# Minibinder edits against the Parcubacteria Peptidase M24 domain-containing protein

Target, Peptidase M24 domain-containing protein (Parcubacteria group): MPFYALPVIQELRAVKSAREVAFIVRAQRTNEMVLNEVVRKLKLGVSEIQLARFIVARFKHYGVKALAFEPIVAFGKGSADIHHWATKARLKKNQVVMFDFGCTVNNFCSDMTRTFWFGEPTKKFKRVYGAVLTAQKKALKLLISGEKRADKIDISARKFLHKKFGKSKFTHGLGHGIGTAIHEWPNFKPASTDILPVGCVMTVEPGVYLPGWGGVRIEDLVLVKSHGIRNLTCVPKDINSVVI

Starting minibinder: MSKEAREFSFVLMEEFQRQIALSGIDKTGRFREVFARVAESQGISLESLLRELQRERPDITEEDVDALLRE

Structure prediction before any mutation:
Amino acid sequence: MPFYALPVIQELRAVKSAREVAFIVRAQRTNEMVLNEVVRKLKLGVSEIQLARFIVARFKHYGVKALAFEPIVAFGKGSADIHHWATKARLKKNQVVMFDFGCTVNNFCSDMTRTFWFGEPTKKFKRVYGAVLTAQKKALKLLISGEKRADKIDISARKFLHKKFGKSKFTHGLGHGIGTAIHEWPNFKPASTDILPVGCVMTVEPGVYLPGWGGVRIEDLVLVKSHGIRNLTCVPKDINSVVI
Amino acid sequence: MSKEAREFSFVLMEEFQRQIALSGIDKTGRFREVFARVAESQGISLESLLRELQRERPDITEEDVDALLRE
Repeated sequence: MPFYALPVIQELRAVKSAREVAFIVRAQRTNEMVLNEVVRKLKLGVSEIQLARFIVARFKHYGVKALAFEPIVAFGKGSADIHHWATKARLKKNQVVMFDFGCTVNNFCSDMTRTFWFGEPTKKFKRVYGAVLTAQKKALKLLISGEKRADKIDISARKFLHKKFGKSKFTHGLGHGIGTAIHEWPNFKPASTDILPVGCVMTVEPGVYLPGWGGVRIEDLVLVKSHGIRNLTCVPKDINSVVI
Repeated sequence: MSKEAREFSFVLMEEFQRQIALSGIDKTGRFREVFARVAESQGISLESLLRELQRERPDITEEDVDALLRE
């Protein structure tokens, strides 16, 4: 047996116990409560920074000791930047609102992205959102069927979105492992050789980013099981649920 | 045991102790399997391997060793 420490340590971290899954689920439920609260704060003129501070304050209120990463709050054209920092930009009617944030419970991370439309949804929003949701469903269907090859899962979503919007419009990986680190092995990315171990928790987060307009990303956490998956995310994502 | 096996065993023990501190004892069996494969590769018993590590690192407790030896 080869004594390569890194691959063995990665797998030992990736395979979650029932207790570790419970910590991730509790973090995810707290994340969902904060998401619901911040969505209720959407009104004309609220700034990205105001909402980011509100998110942090609500996590503190629930006793969260540390966030998993800096919250992403992105309005309109700002949501086309995958690495968007919250700015003084203020919410206008008829634009995308993207939230991406996570917290920790007992050192285990949550991670969640939801994209909303504030106002009357345009045909363009319905088309882009519908495509991203369809891409996510394609990846989830493979996971449900028992597919464990990370590259096959990634390409199922990527090929669909690249055909519709072009390669430059979805350049990040489809998802990653999560545990006490926000990013862990395995990784959903092109040319990955990763095989998902039973018991790992993965993000599934396709996105489309259109400079000059905005972006859409929809992210769930899933637990990989022997037979199928358990989706650990309970926030609605049908298009009617995301129009505010 | 070889230098490589000893170094790997210490990395494995550090990860075991880290995960026990974070989440408790539910994953001990997976660590035991890996330690047992190392011991087998070196022609020694699992207990002998673990006691050798313990002698070099006083922070490895009897509870750590007992947990890894228990079926």

All structures and binding outcomes described here were computed; none was measured.

## E15D with D26E

This candidate shortened two acidic residues of the binder in one case and lengthened one in the other: E15, in helix 1, became D, and D26, in the loop after that helix, became E. As a result of the two edits together, a large share of predicted affinity toward the target was lost. In the starting design, E15 lay against the target's I9 and R13 and formed a salt bridge with R13. D15 kept the salt bridge but lost I9, probably because its side chain is shorter. E26 improved on D26's loose contact with the target's S17 and R19, adding hydrogen bonds to S17 and to the backbone of A18 and R19. Because the edits came together, the loss can't be pinned on either one. The starting design remained the current lead.

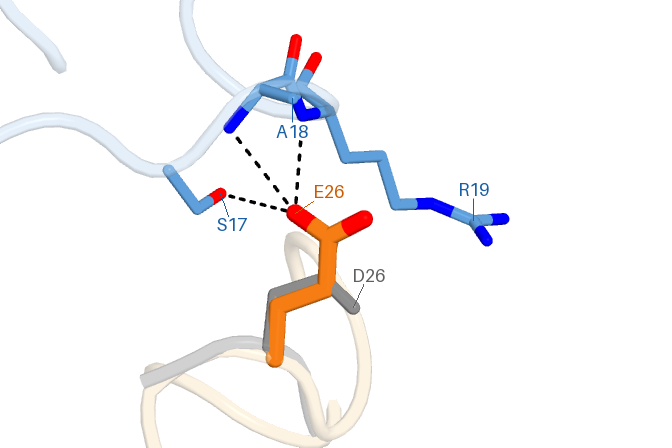
Close-up of D26E near the target's S17, A18 and R19, with the old side chain in gray, the new one in orange and the target's residues in blue. Throughout, dashed lines are the polar contacts of just the one model drawn; some don't hold up in repeat predictions, and the text doesn't count them.

## F8A

F8, near the start of the binder's helix 1, was cut back to A. The predicted affinity of the F8A variant, set against the current lead, came out behind. F8 had rested against the target's F3, A5 and V8, a nonpolar patch. A8 made no lasting contact with the target. The likely reason is size: a lone methyl group offers far less nonpolar surface than a phenyl ring. The lead kept F8.

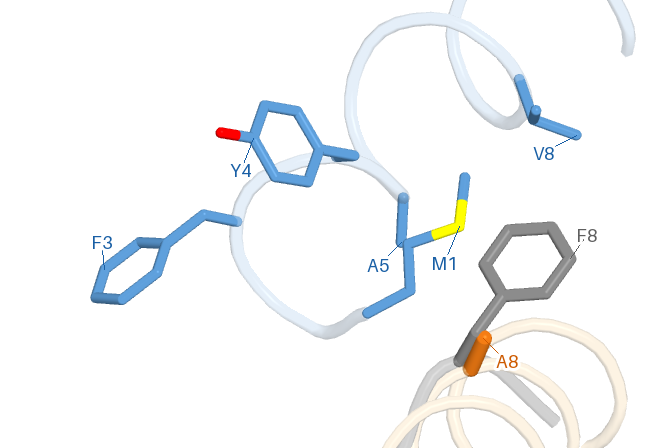
Close-up of F8A near the target's M1, F3, Y4, A5 and V8.

## E15D with K27Y

Here E15 in helix 1 again became D, this time alongside a change of K27, in the loop after helix 1, to Y. Owing to the pair of edits, the modelled complex weakened greatly. In the lead, K27 formed a salt bridge with the target's E20, hydrogen-bonded to the backbone of L12 and V15, and lay against S17 and E20. E15 supplied its salt bridge to R13 and its contact with I9. The model of the variant was too uncertain for any new contacts to be read from it. Y27 has no positive charge to pair with E20, which may have contributed, but the two edits can't be separated here. Neither was carried forward.

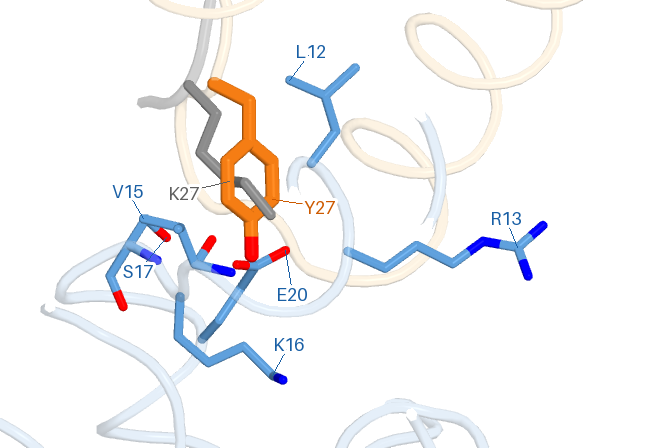
Close-up of K27Y, with the variant laid onto the earlier design's pose, near the target's L12, R13, V15, K16, S17 and E20.

## R18V

R18, in the binder's helix 1, was replaced by V. As a result of R18V, predicted affinity toward the target was lost. R18 sat close to the target's R13, a pairing of like charges, but it also hydrogen-bonded to T180. V18 relieved the first and gave up the second, and it made no lasting contact of its own. Nearby, E15 no longer lay against R13, and Q19 lost its hydrogen bond to the backbone of L12, while F8 gained contact with I9. One inference is that losing the polar link to T180 cost more than easing the repulsion gained. The lead kept R18.

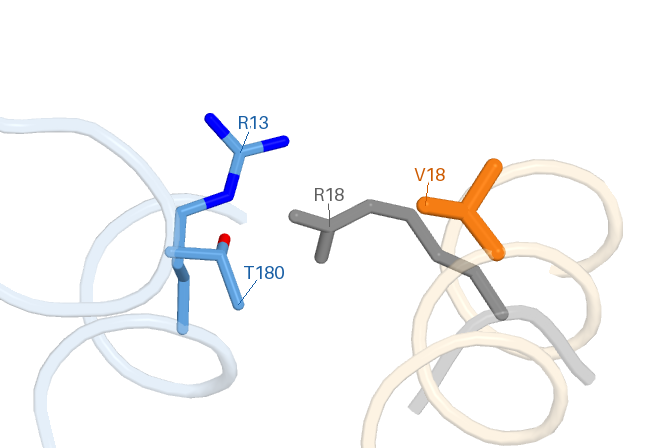
Close-up of R18V near the target's R13 and T180.

## E15L

E15 in helix 1 was changed to L, a side chain of similar size but without charge. The predicted affinity of the E15L variant, set against the current lead, came out far behind. L15 still lay against the target's I9 and R13, so the nonpolar contact survived, but the salt bridge with R13 was gone. Elsewhere, Q19 exchanged its hydrogen bond to the backbone of L12 for one to E20, and S23 lost contact with F108. The missing negative charge opposite R13 is the likeliest reason. E15 stayed in the lead.

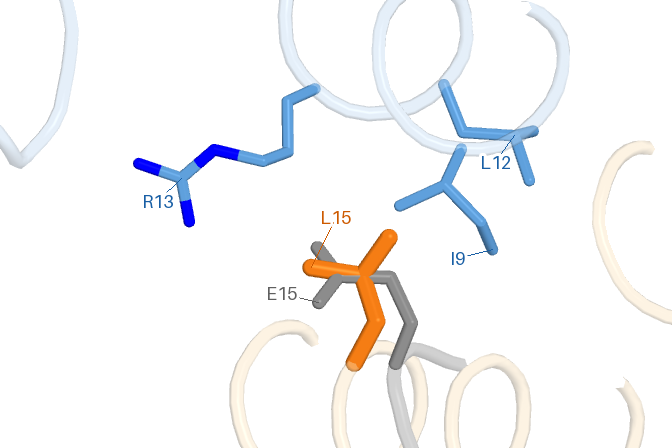
Close-up of E15L near the target's I9, L12 and R13.

## K27F

K27, in the loop after helix 1, was replaced by F. Owing to K27F, the modelled complex weakened greatly. The lysine's salt bridge with the target's E20 and its hydrogen bonds to the backbone of L12 and V15 are all beyond a phenylalanine, which has neither charge nor a polar group in its side chain. That probably explains the result, though the variant's placement was too uncertain to show what F27 did instead. K27 was retained.

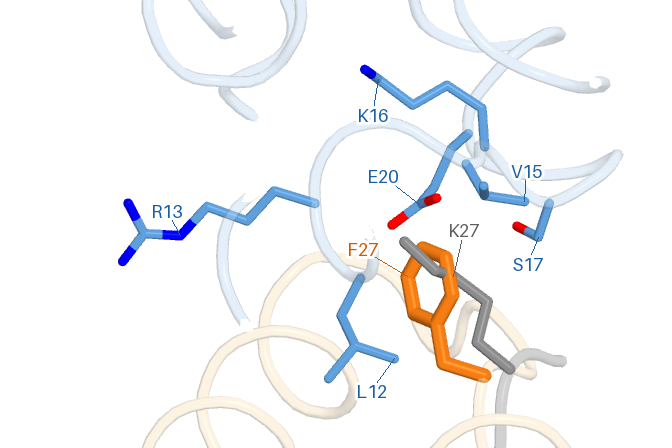
Close-up of K27F, with the variant laid onto the earlier design's pose, near the target's L12, R13, V15, K16, S17 and E20.

## K27Y

This candidate made the K27 to Y change on its own, with E15 left intact. As a result of K27Y, a large share of predicted affinity toward the target was lost, so this edit was damaging even without E15D. Y27 hydrogen-bonded to the target's E20 and lay against it, but the salt bridge and the hydrogen bonds to the backbone of L12 and V15 disappeared. The binder's S23 also lost its own hydrogen bond to E20. A tyrosine hydroxyl is polar but uncharged, so it probably makes a poor substitute for lysine beside an acid. K27 stayed in the lead.

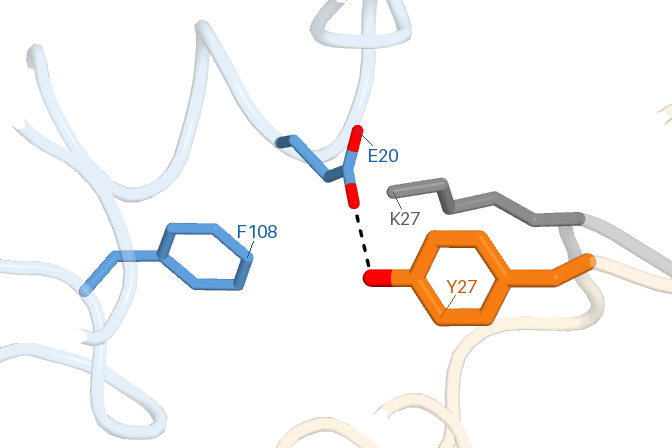
Close-up of K27Y, with the old binder laid onto the new pose, near the target's E20 and F108.

## S23T

S23, in the loop following helix 1, became T, which adds one methyl group and keeps the hydroxyl. The predicted affinity of the S23T variant, set against the current lead, came out about even. S23 had hydrogen-bonded to the target's E20 and touched both E20 and F108. T23 kept only the contact with F108, while the backbone of the neighboring L22 picked up a hydrogen bond to N107. That gain may have offset the loss. With no clear advantage, the edit was not adopted, and S23 remained.

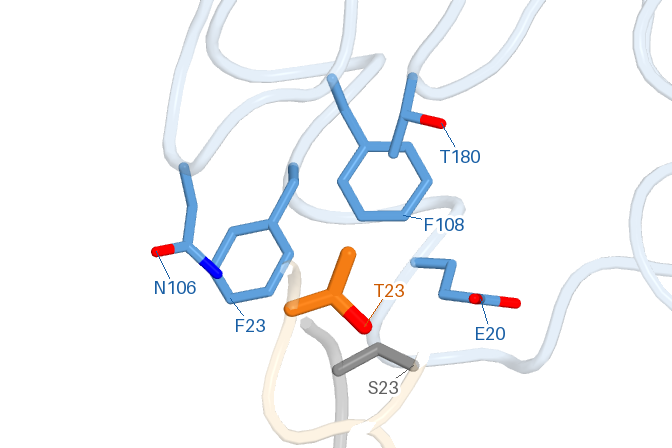
Close-up of S23T near the target's E20, F23, N106, F108 and T180.

## E4L with D64L

Two acidic residues of the binder were replaced by L: E4, near the start of helix 1, and D64, in helix 4. Owing to this pair of edits, the modelled complex strengthened. None of the four side chains, old or new, made a lasting contact with the target, so the contacts don't explain the gain. Nor can it be divided between the two positions, since they changed together. Both edits were carried forward, and the current lead now had L4 and L64.

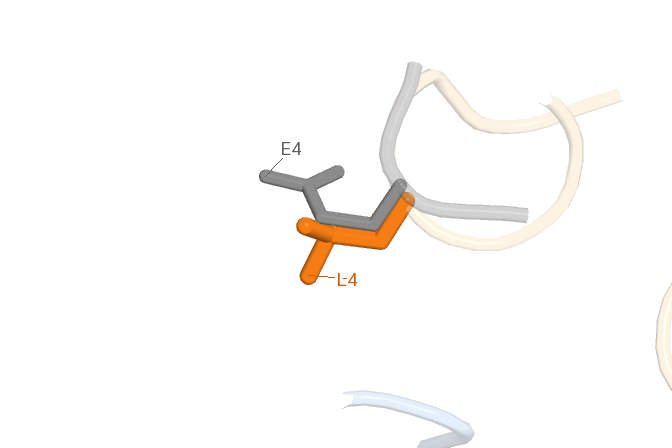
Close-up of E4L, where no target residue is close enough to be drawn.

## I20V

I20, in helix 1, was trimmed by one carbon to V. As a result of I20V, predicted affinity toward the target was gained. Neither side chain made a lasting contact with the target. The contacts that did change were losses: S23 no longer lay against F108, and D26 lost a hydrogen bond to S17. The interface therefore offers no explanation for the improvement. V20 joined L4 and L64 in the current lead.

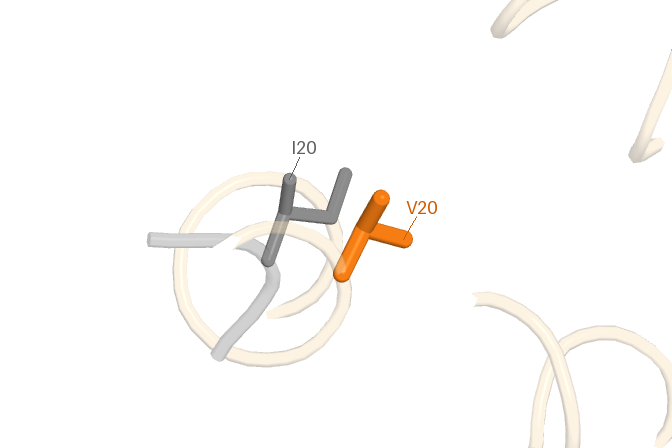
Close-up of I20V, where no target residue is close enough to be drawn.

## R18F

R18, in helix 1, was replaced by F, a large aromatic residue. The predicted affinity of the R18F variant, set against the current lead, came out behind. In this lead, R18's only notable feature was its like charge near the target's R13; the hydrogen bond to T180 seen in the starting design was absent. F18 removed the repulsion but made only glancing contact with R13 and T180. The phenyl ring evidently found little to rest against, though the contacts alone don't show why the arginine was better. R18 was kept.

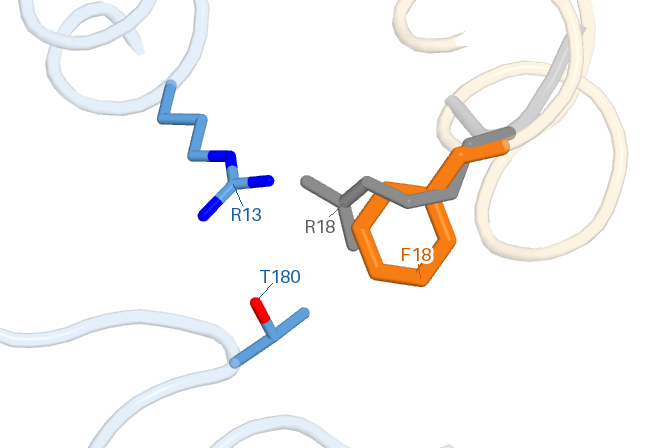
Close-up of R18F near the target's R13 and T180.

## L4R with K27E

L4 in helix 1 became R, and K27 in the loop after it became E, reversing that residue's charge. Owing to the two edits together, the modelled complex weakened. In the lead, L4 now lay against the target's Y4, and R4 did the same. The larger change was at position 27, where the salt bridge with E20 and the hydrogen bonds to the backbone of L12 and V15 were lost. E27 touched S17 and hydrogen-bonded to the backbone of A18, and the binder's R30 gained hydrogen bonds to the backbone of L12 and V15. An acid placed near the acidic E20 is a plausible cause, but the share due to L4R is unknown. The lead kept L4 and K27.

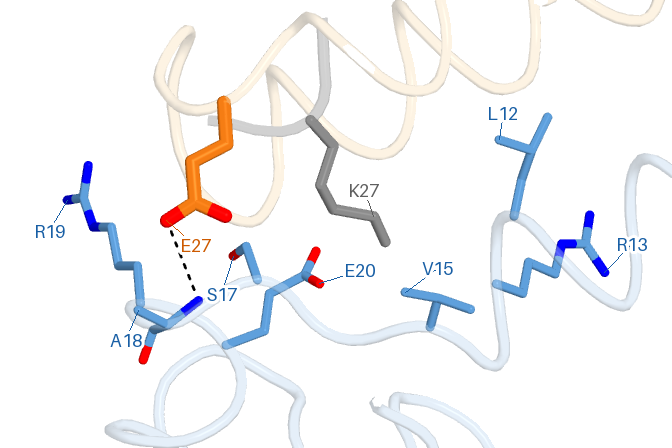
Close-up of K27E near the target's L12, R13, V15, S17, A18, R19 and E20.

## R18N

R18 in helix 1 was changed to N, which is polar but short and uncharged. As a result of R18N, a large share of predicted affinity toward the target was lost. N18 made no lasting contact with the target. Around it, E15 stopped lying against R13 and F8 moved off A5, while F8 gained I9, D26 gained a hydrogen bond to S17, and R37 gained contact with F3. Asparagine is probably too short to do arginine's work here, but the mix of gains and losses doesn't account for the size of the drop. R18 remained.

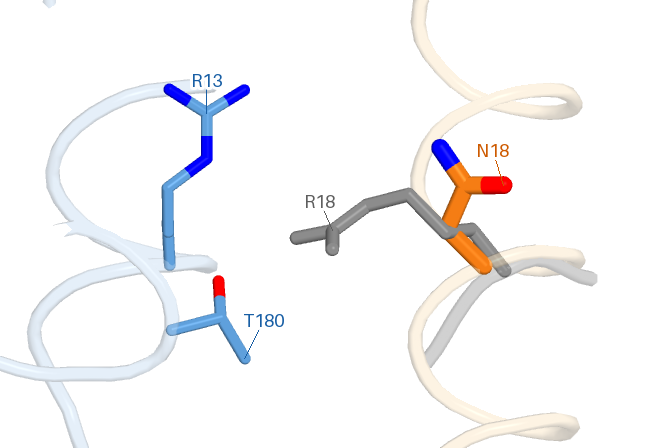
Close-up of R18N near the target's R13 and T180.

## D26E

D26, in the loop after helix 1, was lengthened to E, this time with E15 unchanged. The predicted affinity of the D26E variant, set against the current lead, came out ahead. D26 had only loose contact with the target's S17 and R19. E26 lay firmly against both, hydrogen-bonding to S17 and to the backbone of R19. The extra carbon probably gave the acid the reach it lacked. This also casts suspicion on E15D as the harmful half of the earlier pairing, although that pair was tested in a different lead. E26 was carried forward with L4, V20 and L64.

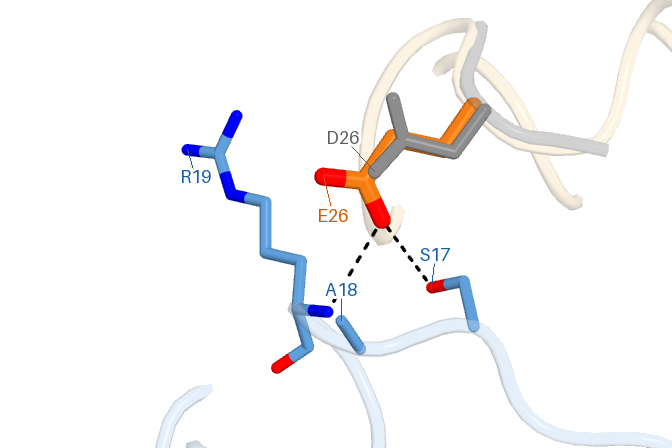
Close-up of D26E near the target's S17, A18 and R19.

## R30W

R30, in the binder's helix 2, was replaced by W. Owing to R30W, the modelled complex weakened. Both side chains lay against the target's V15, so that contact was preserved. The losses were elsewhere: E7 came away from P2, and K27 no longer lay against E20. Tryptophan also lacks the positive charge with which R30 had paired with E11 in the starting design, though that salt bridge was not present in this lead. The contacts give only a partial explanation. R30 stayed.

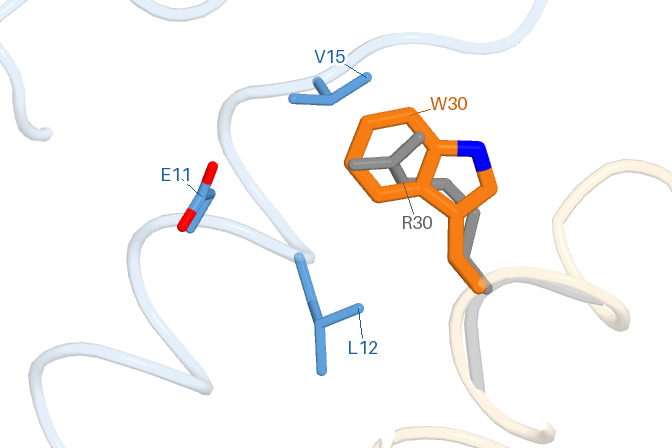
Close-up of R30W near the target's E11, L12 and V15.

## F31L

F31, in helix 2, became L, trading an aromatic ring for a smaller branched chain. As a result of F31L, a large share of predicted affinity toward the target was lost. L31 still lay against the target's L12, as F31 had. Other residues even gained contacts, including salt bridges from E26 to R19 and from R30 to E11, while R30 lost its contact with V15. The listed contacts therefore don't explain the drop; the smaller nonpolar surface of leucine is one possible cause. F31 was retained.

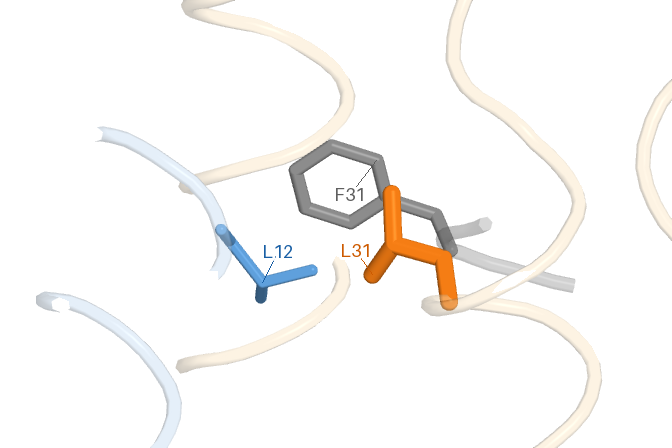
Close-up of F31L near the target's L12.

## F31Y

F31 in helix 2 was changed to Y, which keeps the ring and adds a hydroxyl. The predicted affinity of the F31Y variant, set against the current lead, came out behind. Y31 still lay against the target's L12, but E7 lost P2, Q19 lost its hydrogen bond to the backbone of L12, and L22 lost T180. A polar hydroxyl is probably unwelcome beside a leucine. The lead kept F31.

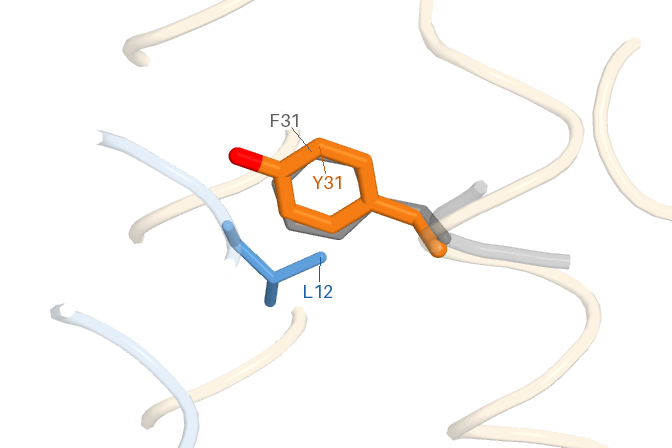
Close-up of F31Y near the target's L12.

## The final design

The best design carried E4L, D64L, I20V and D26E, and its predicted affinity was far ahead of the starting design's.

Final minibinder: MSKLAREFSFVLMEEFQRQVALSGIEKTGRFREVFARVAESQGISLESLLRELQRERPDITEELVDALLRE

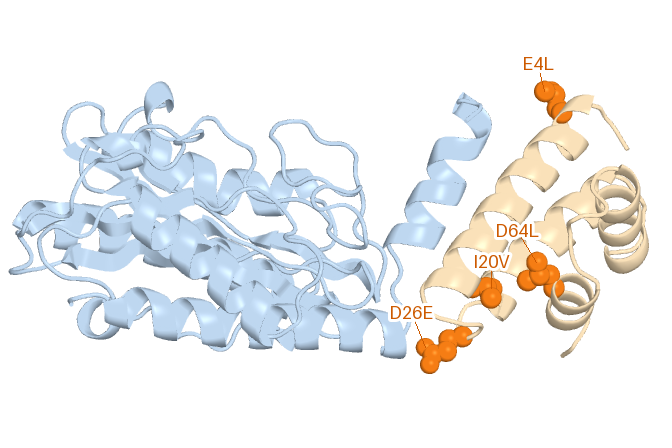
The whole final complex, with the target in pale blue, the binder in pale orange and the side chains that differ from the start shown as orange spheres.

## What this target wants from a binder

The predictions favor a binder whose charges answer those of the target. Position 15 needs an acid long enough to pair with the target's R13 while also touching I9. Leucine kept the contact without the charge and fell far behind; aspartate kept the charge without the contact, but was tried only alongside other edits. Position 27 needs lysine, which pairs with E20 and hydrogen-bonds to the backbone of L12 and V15. Aromatic replacements did badly there, and glutamate did too in a paired test. At position 26, glutamate is favored over aspartate because it appears to reach S17 and R19 better.

Nonpolar side chains suit other parts of the interface. Position 8 favors a large one such as phenylalanine, which in the final design meets Y4, A5 and V8; alanine is too small. Position 31 favors phenylalanine against L12, with both leucine and tyrosine predicted to be worse. V11 and V34 also sit against nonpolar target residues, but neither was tested.

Arginine is favored at position 18 despite its closeness to R13, since valine, phenylalanine and asparagine all lost ground, for reasons only partly visible. Arginine also beat tryptophan at position 30. Position 23 tolerated either serine or threonine.

Finally, some gains came from residues with no lasting contact when they were changed: I20V, and the inseparable pair E4L and D64L. They are worth keeping on the strength of the predictions, but they don't support a general rule about contact chemistry. The main things to avoid are removing or reversing the charges at positions 15 and 27, and assuming that a preserved contact means preserved affinity.